A protein surface that mixes nonpolar patches with charged groups poses a chemical problem: burying the former releases water favorably, whereas burying the latter is costly unless a partner replaces the lost solvation. The site considered here, on the malonyl-CoA O-methyltransferase BioC from Actinomycetota, was such a surface, and the binder was a helical miniprotein of 85 residues. All structures and binding effects described below were inferred by computation, not observed.

The target sequence was: MAYEHPLAYVLGVEGAALLRAFAGEYDRAFTEARIEEVRRLLDDPVLAAGVSVEHVDSVAGYGVWSQRYDDPGNPAFEYDAGIVRAVAASAARGIALDAACGTGRVAAVLAEHGHRVIGVDSSPDMLAVARKRLAETEFRLGEVTGLPVETDTVDIVTCSLALTHLPELGTVFGEFARVLRPGGQLVIADVHPELVARAYIPTVRLPDGAPARVRSYRHRTGDYLRAALAAGFTARRCEEPRPPRVAADATPTAEPGPWDAWPWSLTGLVPEAARAADTDVPAMLLWHFELTGP

The starting binder sequence was: MSRLTPEERREMRQILEDMFEILAQYAAGMDYERRVEGFELYERAYDLFPSADDEDDGEEAIAELFELVRRLMAILEEIMREAES

Co-folded model of the target and the binder:
Amino acid sequence: MAYEHPLAYVLGVEGAALLRAFAGEYDRAFTEARIEEVRRLLDDPVLAAGVSVEHVDSVAGYGVWSQRYDDPGNPAFEYDAGIVRAVAASAARGIALDAACGTGRVAAVLAEHGHRVIGVDSSPDMLAVARKRLAETEFRLGEVTGLPVETDTVDIVTCSLALTHLPELGTVFGEFARVLRPGGQLVIADVHPELVARAYIPTVRLPDGAPARVRSYRHRTGDYLRAALAAGFTARRCEEPRPPRVAADATPTAEPGPWDAWPWSLTGLVPEAARAADTDVPAMLLWHFELTGP
Amino acid sequence: MSRLTPEERREMRQILEDMFEILAQYAAGMDYERRVEGFELYERAYDLFPSADDEDDGEEAIAELFELVRRLMAILEEIMREAES
């Protein structure tokens, strides 16, 4: 049972900003303003109460995910399309697997480039939506750690926004290597480990309305690379796109917002600190691997 | 009326959740045909479950649901037996 506290979070944001100032990125006036802001935050009654939050495995929460999947506030949707389009366009037309396909957003990009697409997801509710979106695409219920796809049958695998929910990467990279033909292409897009470390992980509501989060693991950039190398992949691209910068004169919000918006809404309470703390922090980790063998 | 009691519904939901977890756990060790069959049976049972609980056609839906669960259980038992050998 985690305890999420808005004061504690914004103090963390202030701390990150102050470390940047300590490193010489900001002047004395900035440092003194942050310290004074901390003093005000400590006594703010709006920030006085936290929320007890359960972490659940993806199976328990995936039905709720289908309700939130198309949330326009999800920043991850805009980052993966470029690398997926680039790989899909450069490959000869073939068979593409969208692993953990959700409602079929990435599967649609692959199909637009002329590939025959197979989508796999562990949520029947997401597949119902995906089948409506892409009536002529084959969708299968399954798990990425044991794909319902034959060995040596596909040319491209995409996997977007899924691997942070797995406790280890070795098994799933082994499955990607197994289903790909030699010289096959793998594209991965995930929330960046820096953002996972900042608790930018999915919120869900349990059937009784209780707050919960989908259990998430901070896989560092090296963890992906080691799993890929062990499975016989060569890294072709690694990208860490950054979100648009927040305006320097953003007005602080007055309240933490509903828990469902945490921690995304909490940085609005301290926009100057957040802008400094988030400087150069990537939103996503994007990979293009090629299966080249041992 | 032939439909699941509240307690039977909770028990069936737990059975389906447990069976999915076992499928996911053993998926890497299954041959392709059993992976496809196992997950297809689960998906059919999942889709049918709301009809077995609250619909006017509950008797036929309940019978089909139990048959799907029986077939899936047989697959899982065989997989677990093979894993122990």

The starting design had no reliably predicted binding mode. Each variant was built on the working design, the best so far, and compared with it. Edited positions always belong to the binder.

Per the model, the first variant, E21R, probably boosted affinity for the target. R21, in helix 1, made no persistent contact, so contacts did not explain the gain, although the charge reversal may have suited a site rich in acidic residues. The variant became the working design.

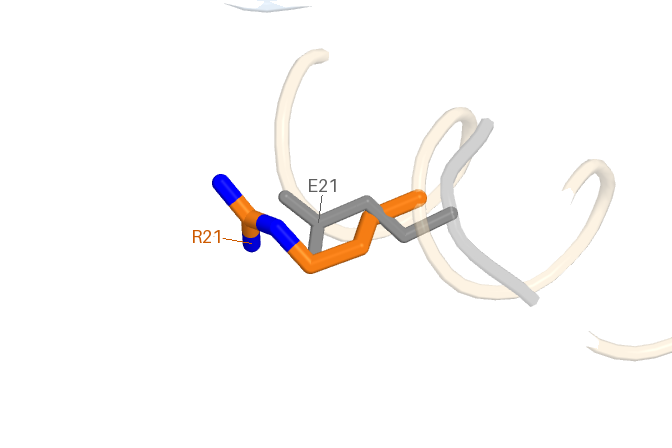
E21R, with no target residue near enough to draw; in the close-ups, old side chains are gray, new ones orange and target residues blue. Dashes in these pictures mark polar contacts in a single prediction; the discussion ignores those that don't recur across predictions.

With A27N/F39L/E43I/Y46E, the binder was expected to bind less tightly. Binder A27 had rested on target G146, while in helix 2, F39 covered target L141 and G142, E43 formed a salt bridge with target R131, and Y46 lay against target P124 and hydrogen-bonded to D125. The variant could not be placed reliably, and no single edit could be blamed.

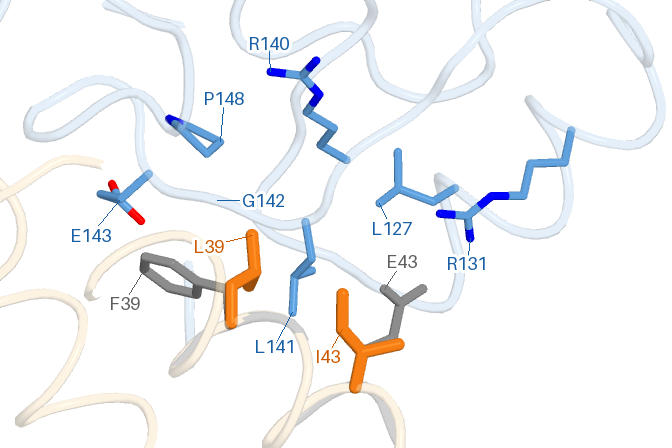
F39L and E43I, overlaid on the earlier pose, with target R131, L141 and G142.

Applied to the working design, F39T was predicted to disfavor binding strongly. No dependable binding mode remained, and here one edit was responsible. Glycine leaves the backbone exposed to a flat ring, and a short, polar threonine probably could not cover target G142 and L141 as phenylalanine had.

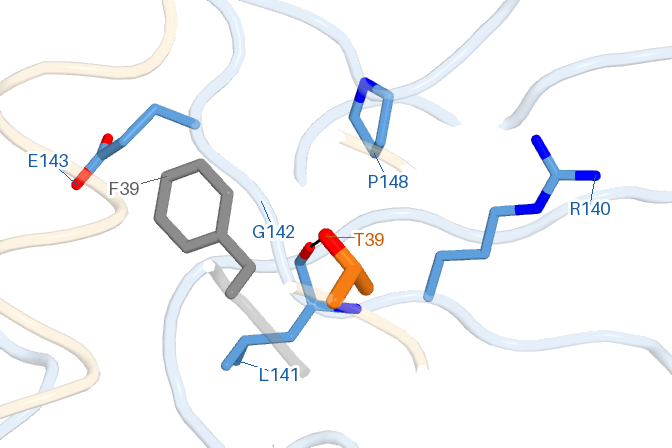
F39T beside target L141, G142 and P148.

The model indicated that F20S/A27T/Y32N/F39L probably lowered affinity substantially. Binder F20 had packed against target V59 and S122, and Y32 against target P148, V149 and E150. The placement became uncertain, plausibly because three aromatic rings were removed at once, although the larger side chain facing target G146 may also have contributed.

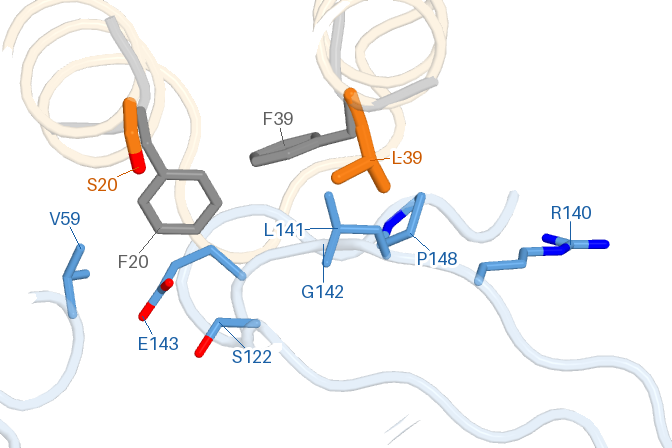
F39L and F20S, overlaid on the earlier pose, with target V59, S122, L141 and G142.

With E17R/A27G/Y42K/E43H, much weaker binding was expected. Binder E17 had lain against target Y62, and both Y42 and E43 against target L141, but the variant had no clear binding mode. Losing the salt bridge to target R131 was one possible cause, and placing a flexible glycine in helix 1 was another.

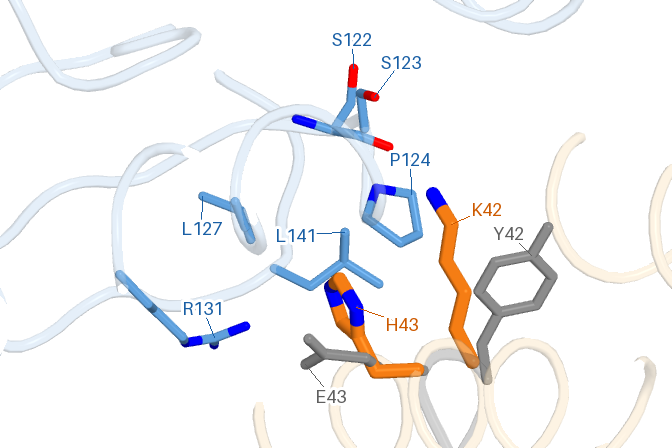
E43H and Y42K, overlaid on the earlier pose, with target P124, R131 and L141.

Introduced into the working design, A27F/Y46I was computed to disfavor binding heavily. The complex could no longer be modelled with confidence. A phenyl ring may have been too large where alanine met target G146, and isoleucine lacked the hydroxyl for a hydrogen bond to target D125, but the two effects were not separated.

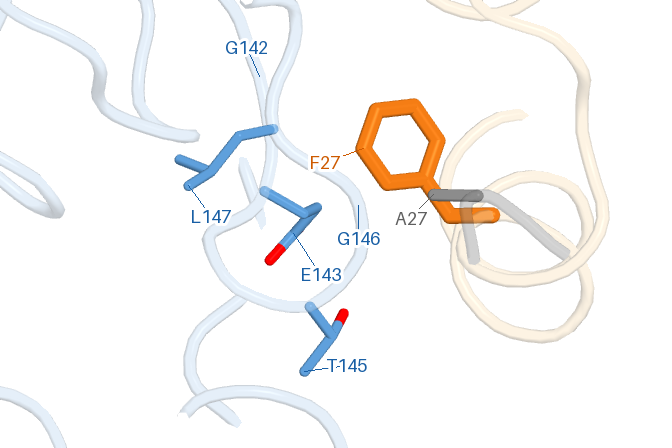
A27F beside target T145, G146 and L147.

According to the model, E17V/F20Y probably raised affinity. Binder Y20 kept the packing against target V59 and S122 and added a hydrogen bond to target E143. V17 only grazed target Y62 and W65, where glutamate had packed on Y62. Either the new bond or the removal of a negative charge could have helped, and both edits were carried forward.

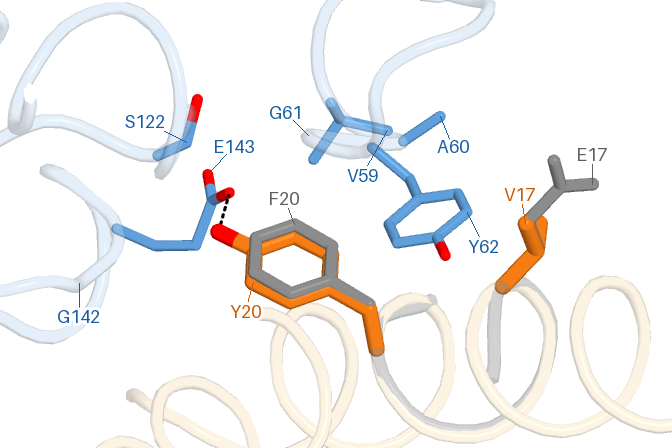
F20Y and E17V with target V59, Y62, S122 and E143.

Carrying R13M/Y20T/A24Y/F39L, the binder was expected to bind far less tightly. Binder R13 had contacted target Y62, and A24 had sat against target E143. The variant lacked a credible placement, perhaps because the rings at positions 20 and 39 were removed while a bulky one replaced a closely packed alanine.

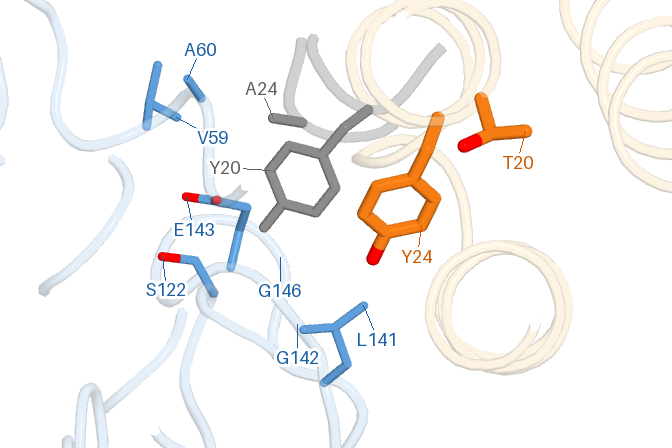
Y20T and A24Y, overlaid on the earlier pose, with target V59, S122 and E143.

Applied to the working design, L16I/Y32I/E43P/F49Y strongly disfavored predicted binding. Binder L16 had made no lasting contact and F49 had only brushed target Y62, whereas Y32 and E43 were well engaged. No reliable complex emerged. Proline was a natural suspect, since it both removed the charge facing target R131 and would be likely to distort helix 2.

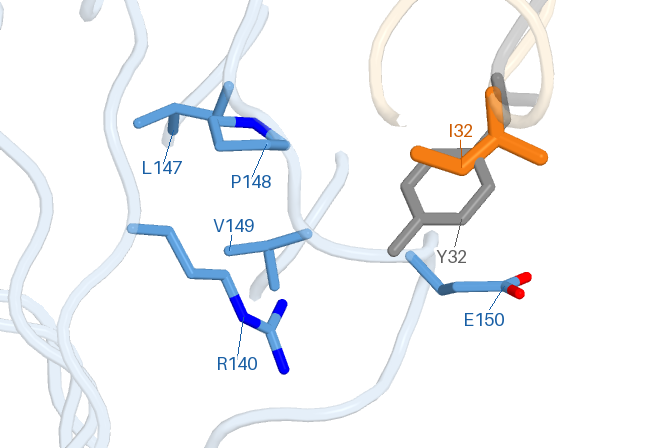
Y32I, overlaid on the earlier pose, with target P148, V149 and E150.

Per the model, Y20F/Y32M probably improved affinity. The restored F20 still packed against target V59 and S122 but gave up the hydrogen bond to E143, which was evidently dispensable. The flexible, nonpolar M32 covered target P148, V149 and E150 as tyrosine had. Binder R13 and Y46 also lost contact with target Y62, so the contacts offered no clear reason for the gain. Both edits were kept.

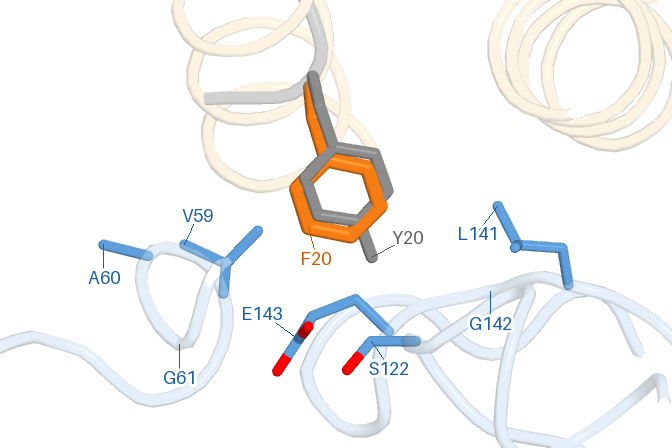
Y20F with target V59, S122 and E143.

With M32Y/V36Y/E43Y/Y46W, the binder was expected to bind much more weakly. Binder V36 had lightly touched target P148, and E43 and Y46 had made their polar contacts with target R131 and D125. The binding mode became indeterminate. Since tyrosine had been accommodated at position 32 before, crowding by the other new rings or loss of those polar contacts seemed the likelier cause.

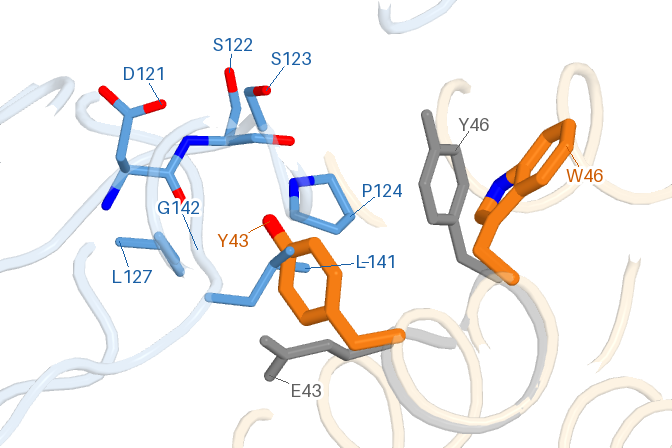
E43Y and Y46W, overlaid on the earlier pose, with target P124, L127 and L141.

In the working design, F20L/Y46E was predicted to impair binding severely. The variant had no dependable placement. Leucine offered less surface to target V59 and S122, while glutamate replaced a hydrogen-bond donor with a negative charge beside target D125, and either might have been damaging.

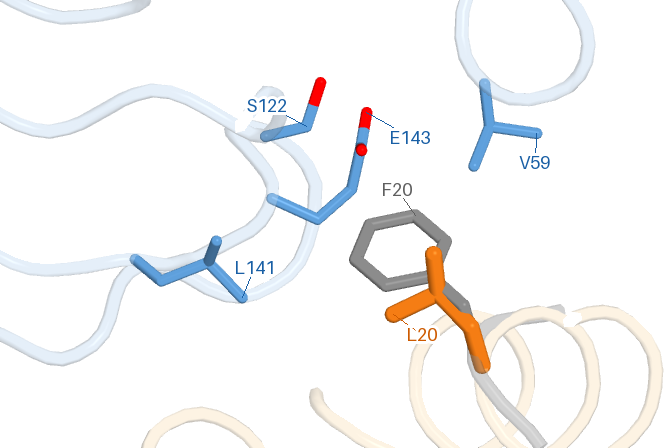
F20L, overlaid on the earlier pose, with target V59, S122 and L141.

The model suggested that A28R/L48A/P50K/D56E probably boosted affinity. Whereas A28 had scarcely reached target T145 and G146, R28 hydrogen-bonded to the T145 backbone and packed against target T145, T171 and E175. K50 formed a salt bridge with target D125, where proline had made no stable contact, while positions 48 and 56 stayed uninvolved. Elsewhere, binder R13 gained contacts with target A60 and P207, and R35 lost its packing on target G146. Long, basic side chains reaching acidic parts of the site plausibly explained the gain, though no edit was isolated. All four were retained.

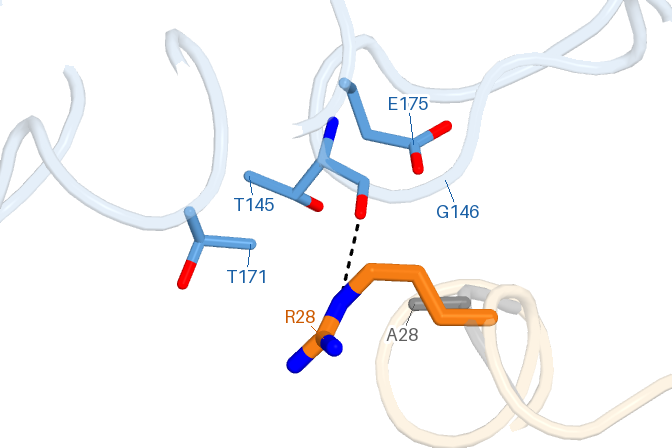
A28R with target T145, G146, T171 and E175.

With F20L/A24Y, far weaker binding was expected. Binder F20 by then contacted target L141 as well as V59 and S122, and A24 still lay against target E143. The variant could not be positioned with confidence, consistent with poorer filling at position 20, too much bulk at position 24, or both.

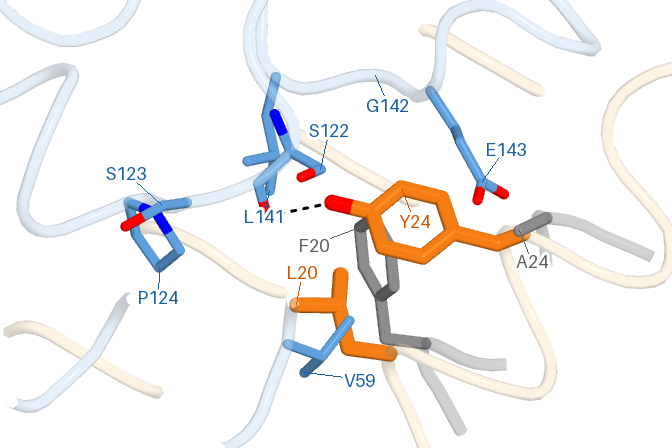
A24Y and F20L with target V59, S122, L141 and E143.

Applied to the working design, Y42A was predicted to favor binding. Tyrosine had packed against target L141, which alanine hardly reached. Binder V36 now packed on target P148, while R13 lost its contacts with target A60 and P207. Removing the ring may have let helix 2 settle differently against a leucine already covered by binder F20, F39 and E43. The edit was kept.

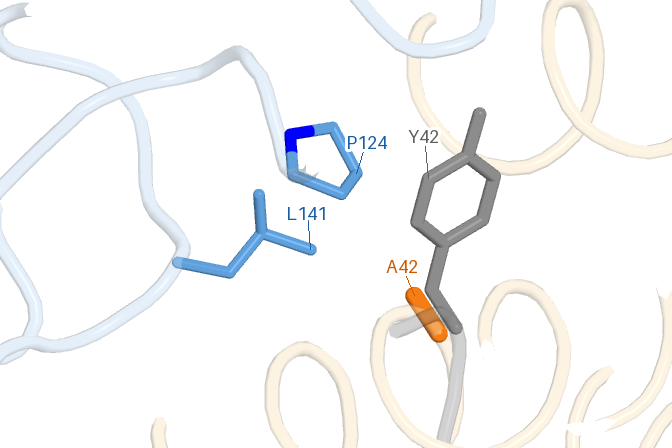
Y42A beside target P124 and L141.

Per the model, F20L/R28Q probably lowered affinity by a large margin. The binder could still be placed, but L20 only skimmed target V59, S122, P124 and L141. Q28 lost the hydrogen bond to the target T145 backbone and the packing on E175, retaining faint contact with T145, G146 and T171. Both replacements appeared too short for their sites, and the variant was discarded.

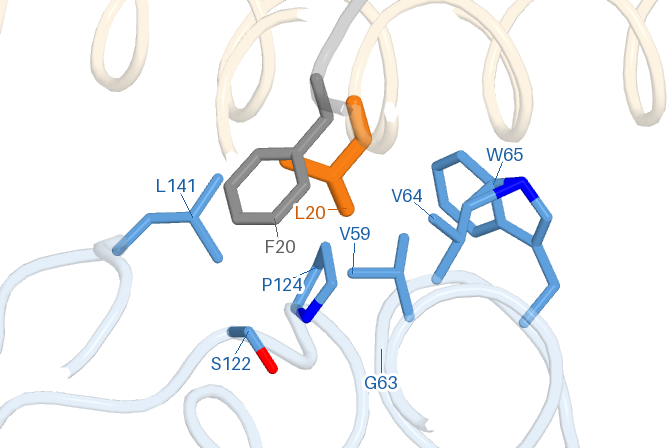
F20L with target V59, S122, P124 and L141.

The best design overall therefore carried E17V, E21R, A28R, Y32M, Y42A, L48A, P50K and D56E. It had a confidently modelled interface and was predicted to bind far better than the start.

Its sequence was: MSRLTPEERREMRQILVDMFRILAQYARGMDMERRVEGFELAERAYDAFKSADDEEDGEEAIAELFELVRRLMAILEEIMREAES

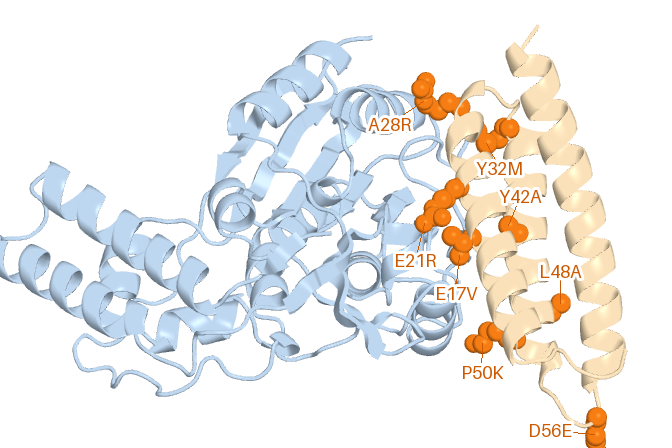
The final complex, with the target pale blue, the binder pale orange and side chains that differ from the start as orange spheres.

Taken together, the predictions favored an aromatic core: binder F20 against target V59, S122 and L141, and binder F39 against target L141, G142 and P148. The evidence was most direct at position 39, where threonine alone was highly unfavorable. At position 20, tyrosine was also accommodated, whereas every variant with a non-aromatic residue fared poorly, always alongside other edits. Binder M32 and V36 extended the nonpolar packing over target P148, and alanines at positions 24 and 27 fitted against target E143 and G146. At position 42, alanine was preferred to tyrosine.

Around this core, the predictions favored complementary polar groups. Binder R21 formed a salt bridge with target D57 in the final model, R28 reached the target T145 backbone, and E43 paired with target R131. Binder R35 paired with target E175 and hydrogen-bonded to the L147 backbone, despite lying near the like charge of target R178. Binder Y46 and K50 both engaged target D125. The changes to avoid, inferred mostly from combined edits, were removing the rings at positions 20 and 39, enlarging positions 24 and 27, shortening R28, giving up the acid at position 43, and replacing Y46, particularly with a negative charge facing target D125.